# Editing a minibinder against a Lactobacillus delbrueckii AAA family ATPase

Target ATPase sequence: MARALLNTPKILFLDEPTTGLDPQTRQHIWETIQRLQKEQGMTIFLTTHYMAEASAADYVLILDHGKIVAEGSPISLKELYSYDRLKPYPKKEQNLDNILSSLSLNWNKVADHYEVELRNTMDAIDIVEGIRDQLQSFEVLHGTMDDVFLNITGRRLRE

Starting binder sequence: MSTPERIARIFSRITGLPVRIVESSDDGYVELEIFPSGQRVRIYPDESLYLIVVSPDGKVEELR

All structures and binding changes here are computed predictions, not experimental observations.

## Y50P+V54G

Q: Binder Tyr50 and Val54 form backbone hydrogen bonds with target Thr48 and Ile44, respectively, and the tyrosine lies against Val60 and Ile62. How does Y50P+V54G change predicted affinity?

A: Predicted affinity falls, so the starting design remains the current lead. No reliable binding arrangement emerges. Proline lacks a backbone NH and glycine is very flexible, so either could disrupt strand pairing.

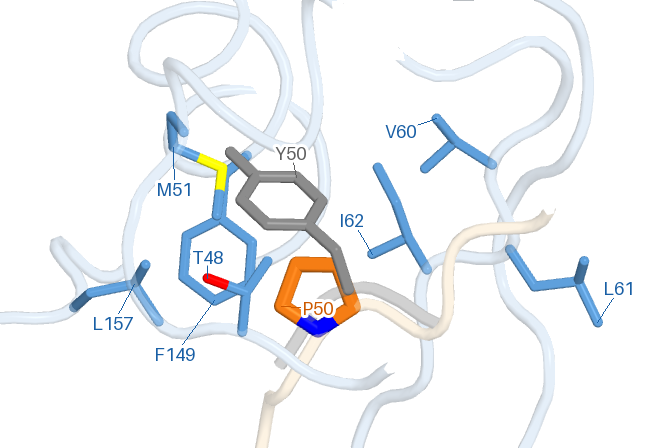
Y50P near target Thr48, Val60 and Ile62, with the old side chain gray, the new one orange and target residues blue. Here and below, any dashes link polar atoms that lie close in one sampled model; the text follows the consensus of the predictions, so the two can differ.

## V53L

Q: Val53, in the binder's fourth strand, touches target Phe45 and pairs with the backbone of Asp58 and Tyr59. Would V53L be a step backward?

A: No, it is a predicted step forward, and V53L is kept. The binder shifts: Leu53 pairs with target Ile44 and nestles against Trp30, Gln37 and Ala57. The strand seems to slide by one residue, changing its register, perhaps because leucine suits this pocket.

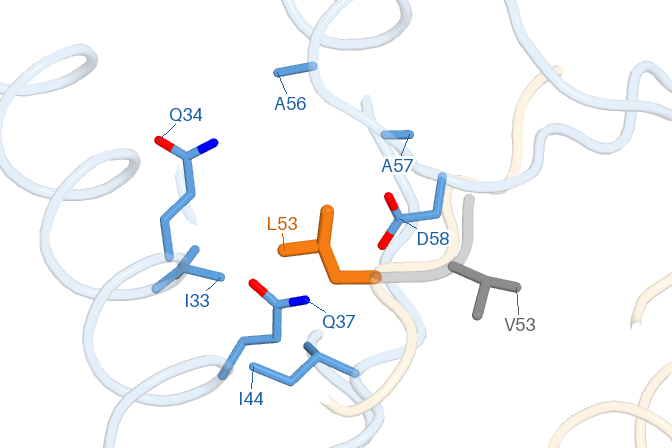
V53L with target Gln37, Ile44, Ala57 and Asp58.

## V41L+P56A

Q: Binder Val41 touches target Phe13, while the binder's loop residue Pro56 meets target Gln37, Lys38 and Gly41. Is the V41L+P56A variant predicted to bind more strongly?

A: No, it appears comparable, and neither edit is kept. Leu41 additionally reaches target Phe45, while Ala56 makes no lasting contact. A gain and a loss may cancel.

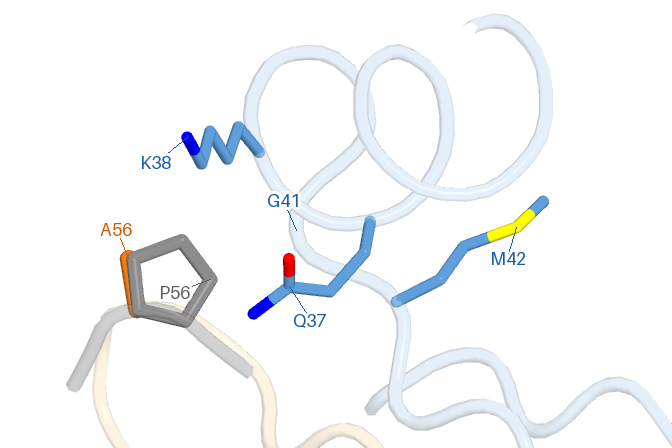
P56A beside target Gln37, Lys38 and Gly41.

## T15A+S48P

Q: Thr15, in the binder's helix, touches target Ile11 and Phe45. Binder Ser48, in a loop, touches target Phe149 and hydrogen-bonds to Leu63 and Arg155. Does T15A+S48P weaken or strengthen the modelled grip?

A: It strengthens the modelled grip, and both edits carry forward. Pro48 retains the backbone bond to target Leu63 and rests against His49 and Leu157, while Ala15 only grazes Ile11. Proline may stiffen the entry to the fourth strand, though neither edit is tested alone.

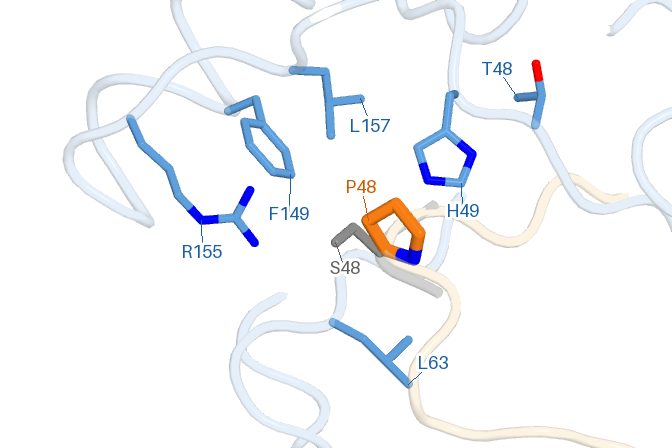
S48P among target His49, Leu63, Arg155 and Leu157.

## L49F+L51T

Q: Binder Leu49 now sits against target Thr48, Met51, Ile62 and Leu157, and binder Leu51 occupies a pocket including target Leu46, Ala54, Ala57 and Val60. If I introduce L49F+L51T, does predicted binding go down?

A: Yes, it drops sharply, and the current lead stands. Both new residues merely skim the target. Phenylalanine may be too bulky for its site, or threonine too short and polar.

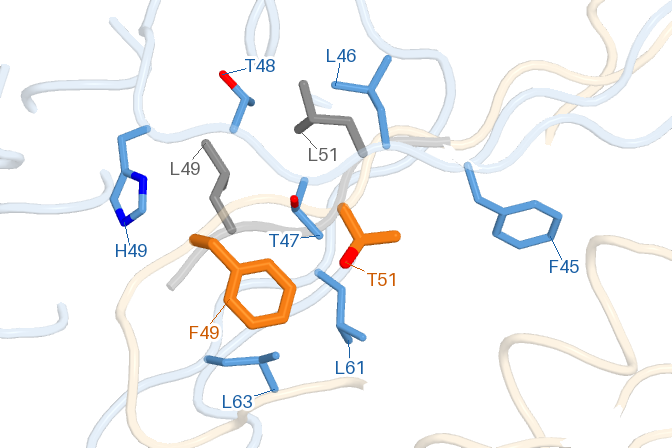
L49F+L51T with target Phe45, Leu46, Thr48 and Leu61.

## I14S

Q: Ile14, in the binder's helix, leans on target Tyr59. Could I14S boost predicted affinity?

A: No, it is expected to reduce binding and is discarded. Ser14 touches target Phe45 instead, and the binder's fourth strand loses some packing. A small polar residue probably covers this aromatic surface less well.

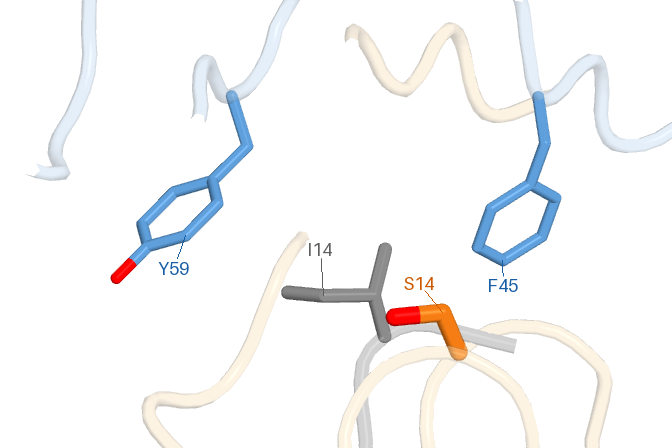
I14S beside target Phe45 and Tyr59.

## F11M+L51I

Q: Binder Phe11 reaches from the helix to target Ile11, Phe13 and Phe45, while binder Leu51 fills the pocket by target Leu46. What happens to predicted affinity with F11M+L51I?

A: Predicted affinity falls, and the current lead stays. Met11 retains only target Phe45, while Ile51 preserves the pocket contacts and adds Trp30. Reduced helix packing or isoleucine's different branching could be responsible.

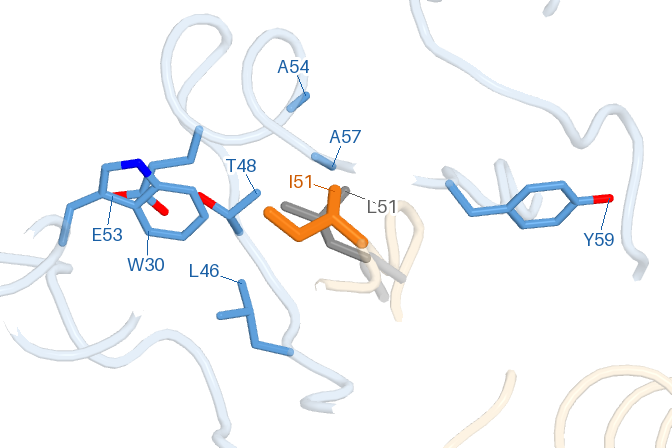
L51I among target Trp30, Leu46, Ala54 and Ala57.

## L51F+L53N

Q: Binder Leu51 and Leu53 pair with target Leu46 and Ile44, and both side chains touch target Ala57. Would L51F+L53N be a step backward?

A: Yes, predicted binding worsens, and the variant is dropped. Phe51 moves to target Phe45, Tyr59 and Leu61, and Asn53 makes only a backbone hydrogen bond to Asp58. Both leave their pockets, possibly because of bulk at 51 or polarity at 53.

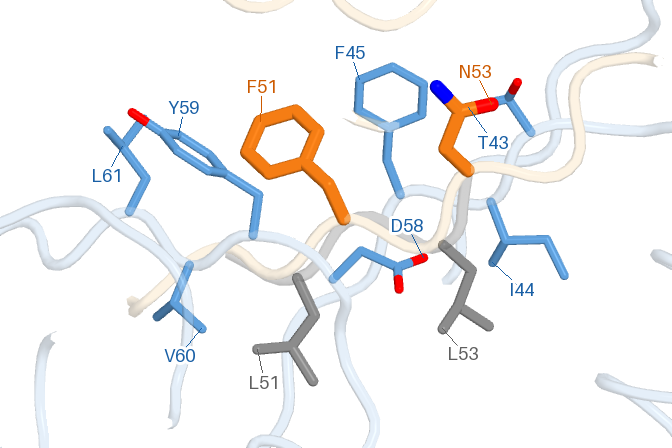
L51F+L53N with target Phe45, Asp58, Tyr59 and Leu61.

## V41K+L53A

Q: Val41, in the binder's third strand, contacts target Phe13, and binder Leu53 reaches target Trp30. Is the V41K+L53A variant predicted to bind more strongly?

A: No, it is predicted to bind more weakly and is set aside. Lys41 adds a salt bridge to target Asp15, but the binder shifts and Ala53 pairs with target Asp58 and Tyr59, as the original valine did. Alanine may be too small to hold the newer register.

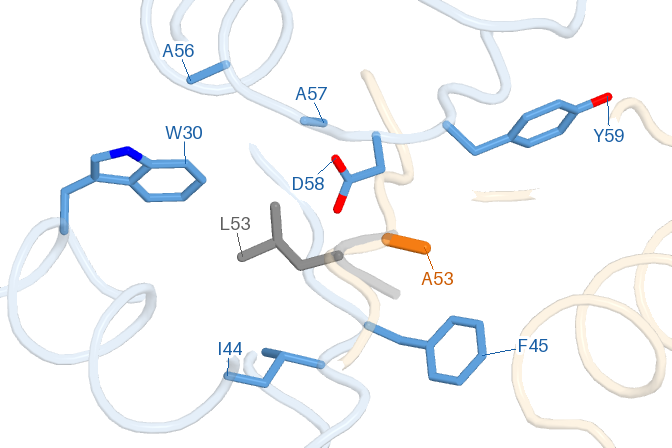
L53A with target Trp30, Phe45, Asp58 and Tyr59.

## E62D

Q: Glu62, near the binder's C-terminus, hydrogen-bonds to target Ser73 and Ser76. Does E62D weaken or strengthen the predicted grip?

A: Neither: the predicted grip is essentially unchanged, and Glu62 stays. The shorter aspartate finds no stable partner, suggesting that those hydrogen bonds contribute little.

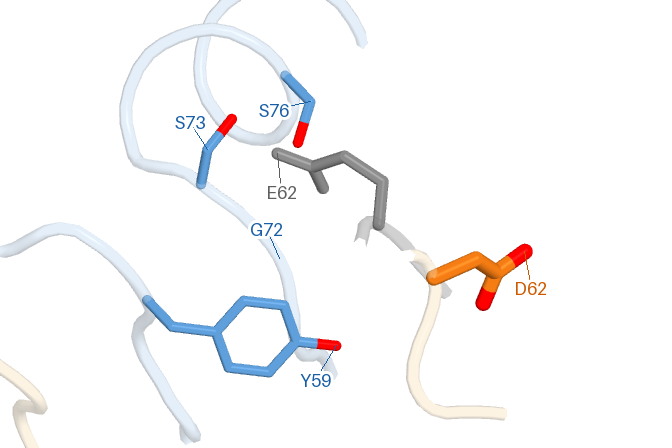
E62D near target Ser73 and Ser76.

## V41H+L53F

Q: Binder Val41 meets target Phe13, and binder Leu53 lies among target Trp30, Gln37, Ile44 and Ala57. If I introduce V41H+L53F, does predicted binding go down?

A: No, it goes up, and this variant becomes the current lead. His41 still touches target Phe13. Phe53 keeps its backbone pairing and extends to target Ile33, Leu46 and Ala56. Fuller pocket packing is a plausible cause, although histidine may also contribute.

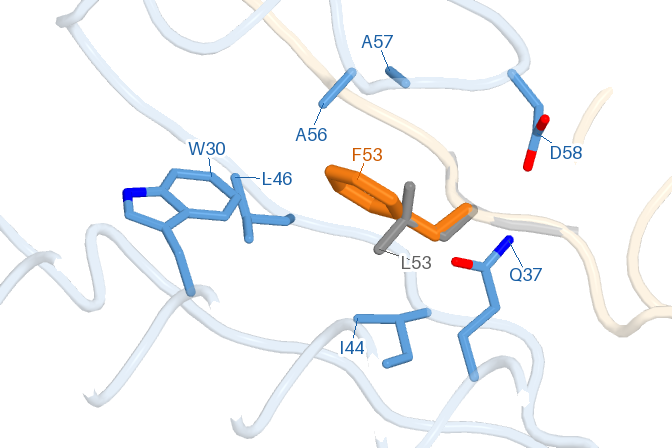
L53F among target Trp30, Gln37, Leu46 and Ala56.

## I34E+V54N

Q: Ile34, in the binder's second strand, touches target Phe13, and the backbone of binder Val54 hydrogen-bonds to target Gln37 and Asp58. Could I34E+V54N boost predicted affinity?

A: No, it likely reduces modelled binding, so neither edit is adopted. Asn54 preserves valine's contacts, but Glu34 leaves target Phe13 and just brushes Ile11. Placing a charge beside this hydrophobic patch may be the cost.

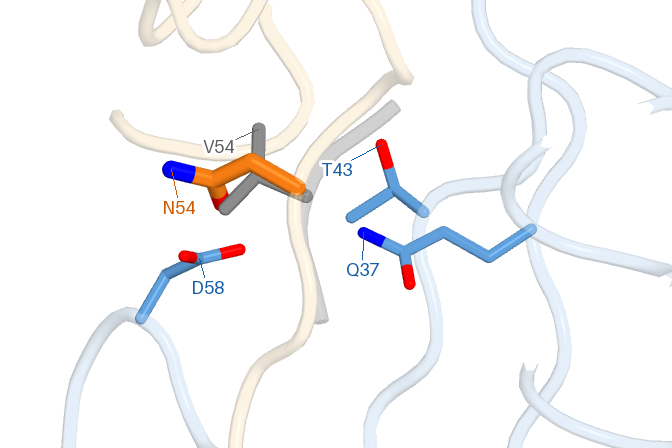
V54N beside target Gln37, Thr43 and Asp58.

## F11W

Q: Binder Phe11 now rests on target Phe13 and Phe45. How does predicted affinity respond to F11W?

A: Predicted affinity holds steady, and the current lead is unchanged. Trp11 keeps both partners and adds target Ile11. The surface apparently accommodates a larger ring without rewarding it.

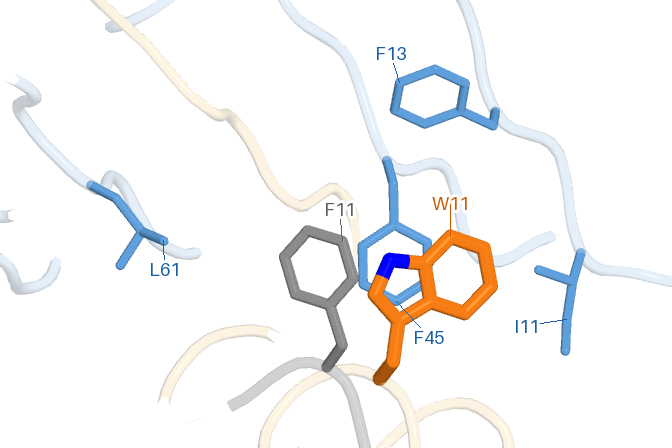
F11W with target Ile11, Phe13 and Phe45.

## I10W+L51E

Q: Ile10, in the binder's helix, lightly contacts target Tyr59, Leu61, Ile68 and Glu71. Binder Leu51 sits among target Leu46, Glu53, Ala54 and Val60. Would I10W+L51E be a step backward?

A: Yes, predicted binding worsens greatly, and the variant is rejected. It cannot be placed on the target with confidence. Burying glutamate in a largely hydrophobic pocket near target Glu53 is probably costly, and tryptophan may crowd the helix.

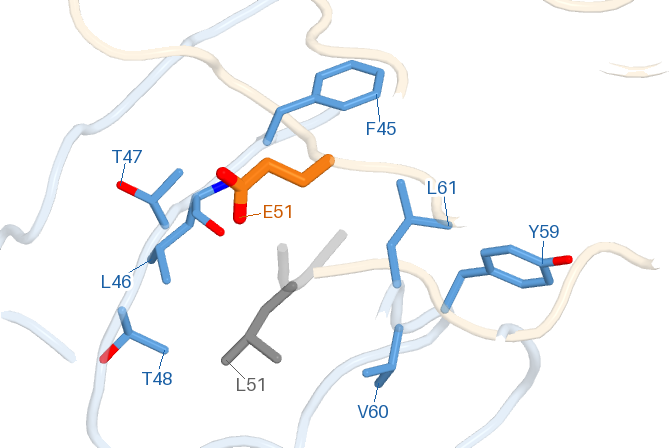
L51E, with the variant overlaid on the earlier design's pose, near target Leu46, Thr48 and Val60.

## F11M+S55K

Q: Binder Phe11 contacts target Phe13 and Phe45. Binder Ser55, in a loop, touches target Gly41 and hydrogen-bonds through its backbone to Met42 and Thr43. Is the F11M+S55K variant predicted to bind more strongly?

A: Yes, it appears to, and both edits are kept. Met11 and Lys55 have the same partners as before, so their contacts do not explain the gain. Changes elsewhere, such as binder Ile43 meeting target Thr47, may help. The earlier loss with F11M+L51I may therefore reflect L51I or the different background.

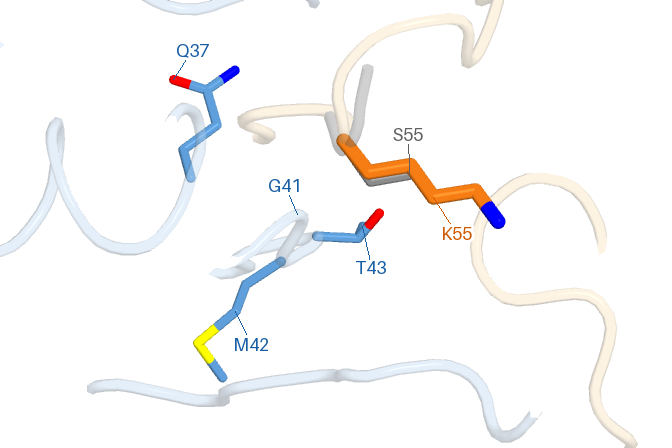
S55K beside target Gly41, Met42 and Thr43.

## Y29W+P56A

Q: Tyr29, in the binder's second strand, has no persistent target contact, while binder Pro56 lies against target Lys38 and Gly41. Does Y29W+P56A weaken or strengthen the computed grip?

A: It weakens the computed grip, and the current lead stands. Trp29 also stays off the target, and Ala56 only grazes target Gln37 and Lys38. Lost proline packing may matter, but P56A was tolerated alongside V41L, so the cause is uncertain.

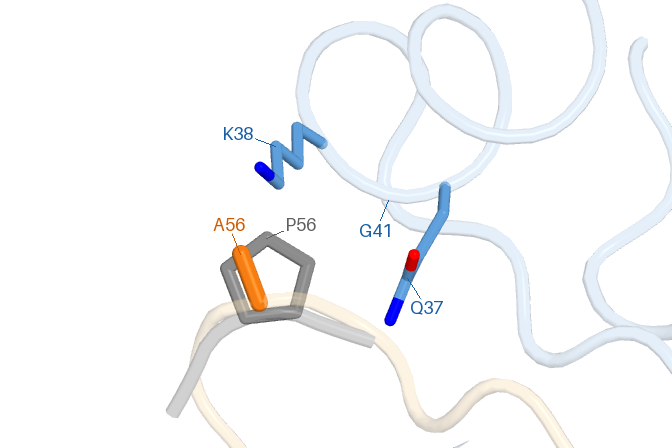
P56A near target Gln37, Lys38 and Gly41.

## I52L+P56A

Q: Binder Ile52 touches target Phe45 and pairs with Asp58 and Tyr59, while binder Pro56 meets target Lys38 and Gly41. If I introduce I52L+P56A, does predicted binding go down?

A: Yes, it drops, and neither edit carries forward. The binder shifts, putting Leu52 in the pocket that Leu51 occupied and Ala56 against target Gly41 and Met42. Leucine at 52 may compete for that pocket and pull the strand toward its starting register.

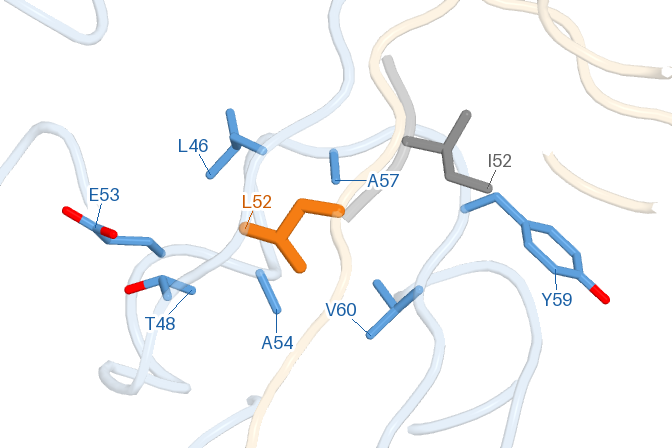
I52L among target Leu46, Ala54, Tyr59 and Val60.

## Q39S+P45L

Q: Gln39, in the binder's third strand, touches target Phe13, and the binder's loop residue Pro45 skims target His65 and Gly66. Could Q39S+P45L boost predicted affinity?

A: No, it is expected to reduce binding, and the current lead stays. Ser39 loses touch with the target, while Leu45 forms a backbone bond with target Gly66 as the binder shifts. Less coverage of Phe13 or a looser loop could outweigh that bond.

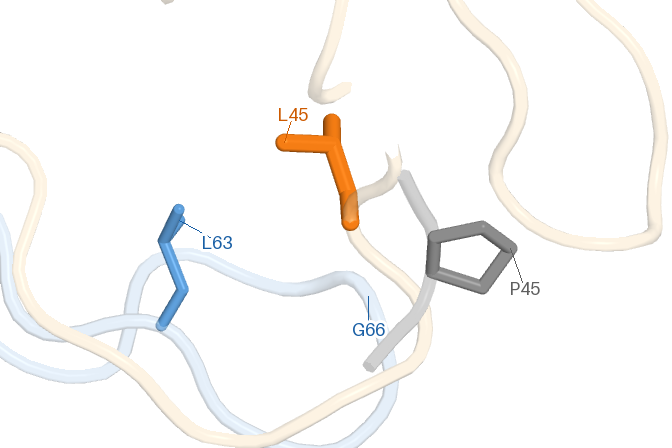
P45L beside target Leu63 and Gly66.

## The design with F11M+T15A+V41H+S48P+V53F+S55K

The best design overall is predicted to bind far better than the start, and its interface is modelled with confidence.

Final binder sequence: MSTPERIARIMSRIAGLPVRIVESSDDGYVELEIFPSGQRHRIYPDEPLYLIFVKPDGKVEELR

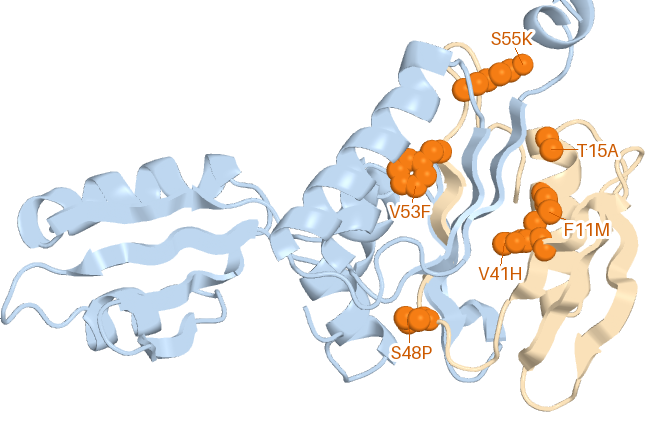
The final complex, with the target pale blue, the binder pale orange and side chains that differ from the start as orange spheres.

The predictions favor a binder strand at positions 49 to 53 that pairs with target backbone on both sides, along Ile44 to Thr48 and Asp58 to Leu61. Its hydrophobic side chains alternate between faces. On one, binder Leu49 meets target Met51, Leu51 fills the pocket by target Leu46 and Val60, and a large residue at 53, leucine or phenylalanine, reaches target Trp30. On the other, binder Tyr50 and Ile52 cover target Phe45.

Around the strand, the predictions favor hydrophobic binder residues at 11, 14 and 34 over the target's Phe13 and Phe45 patch, with methionine or an aromatic ring acceptable at 11. Binder Ala15, His41, Pro48 and Lys55 accompany gains, though only in paired edits.

The predictions disfavor variants with proline inside the strand, polar or charged residues at 51, small or polar residues at 53, serine at 14 or glutamate at 34. Every variant replacing Leu51 fares worse, always alongside another edit, and even conservative edits deserve caution if they move the strand out of register.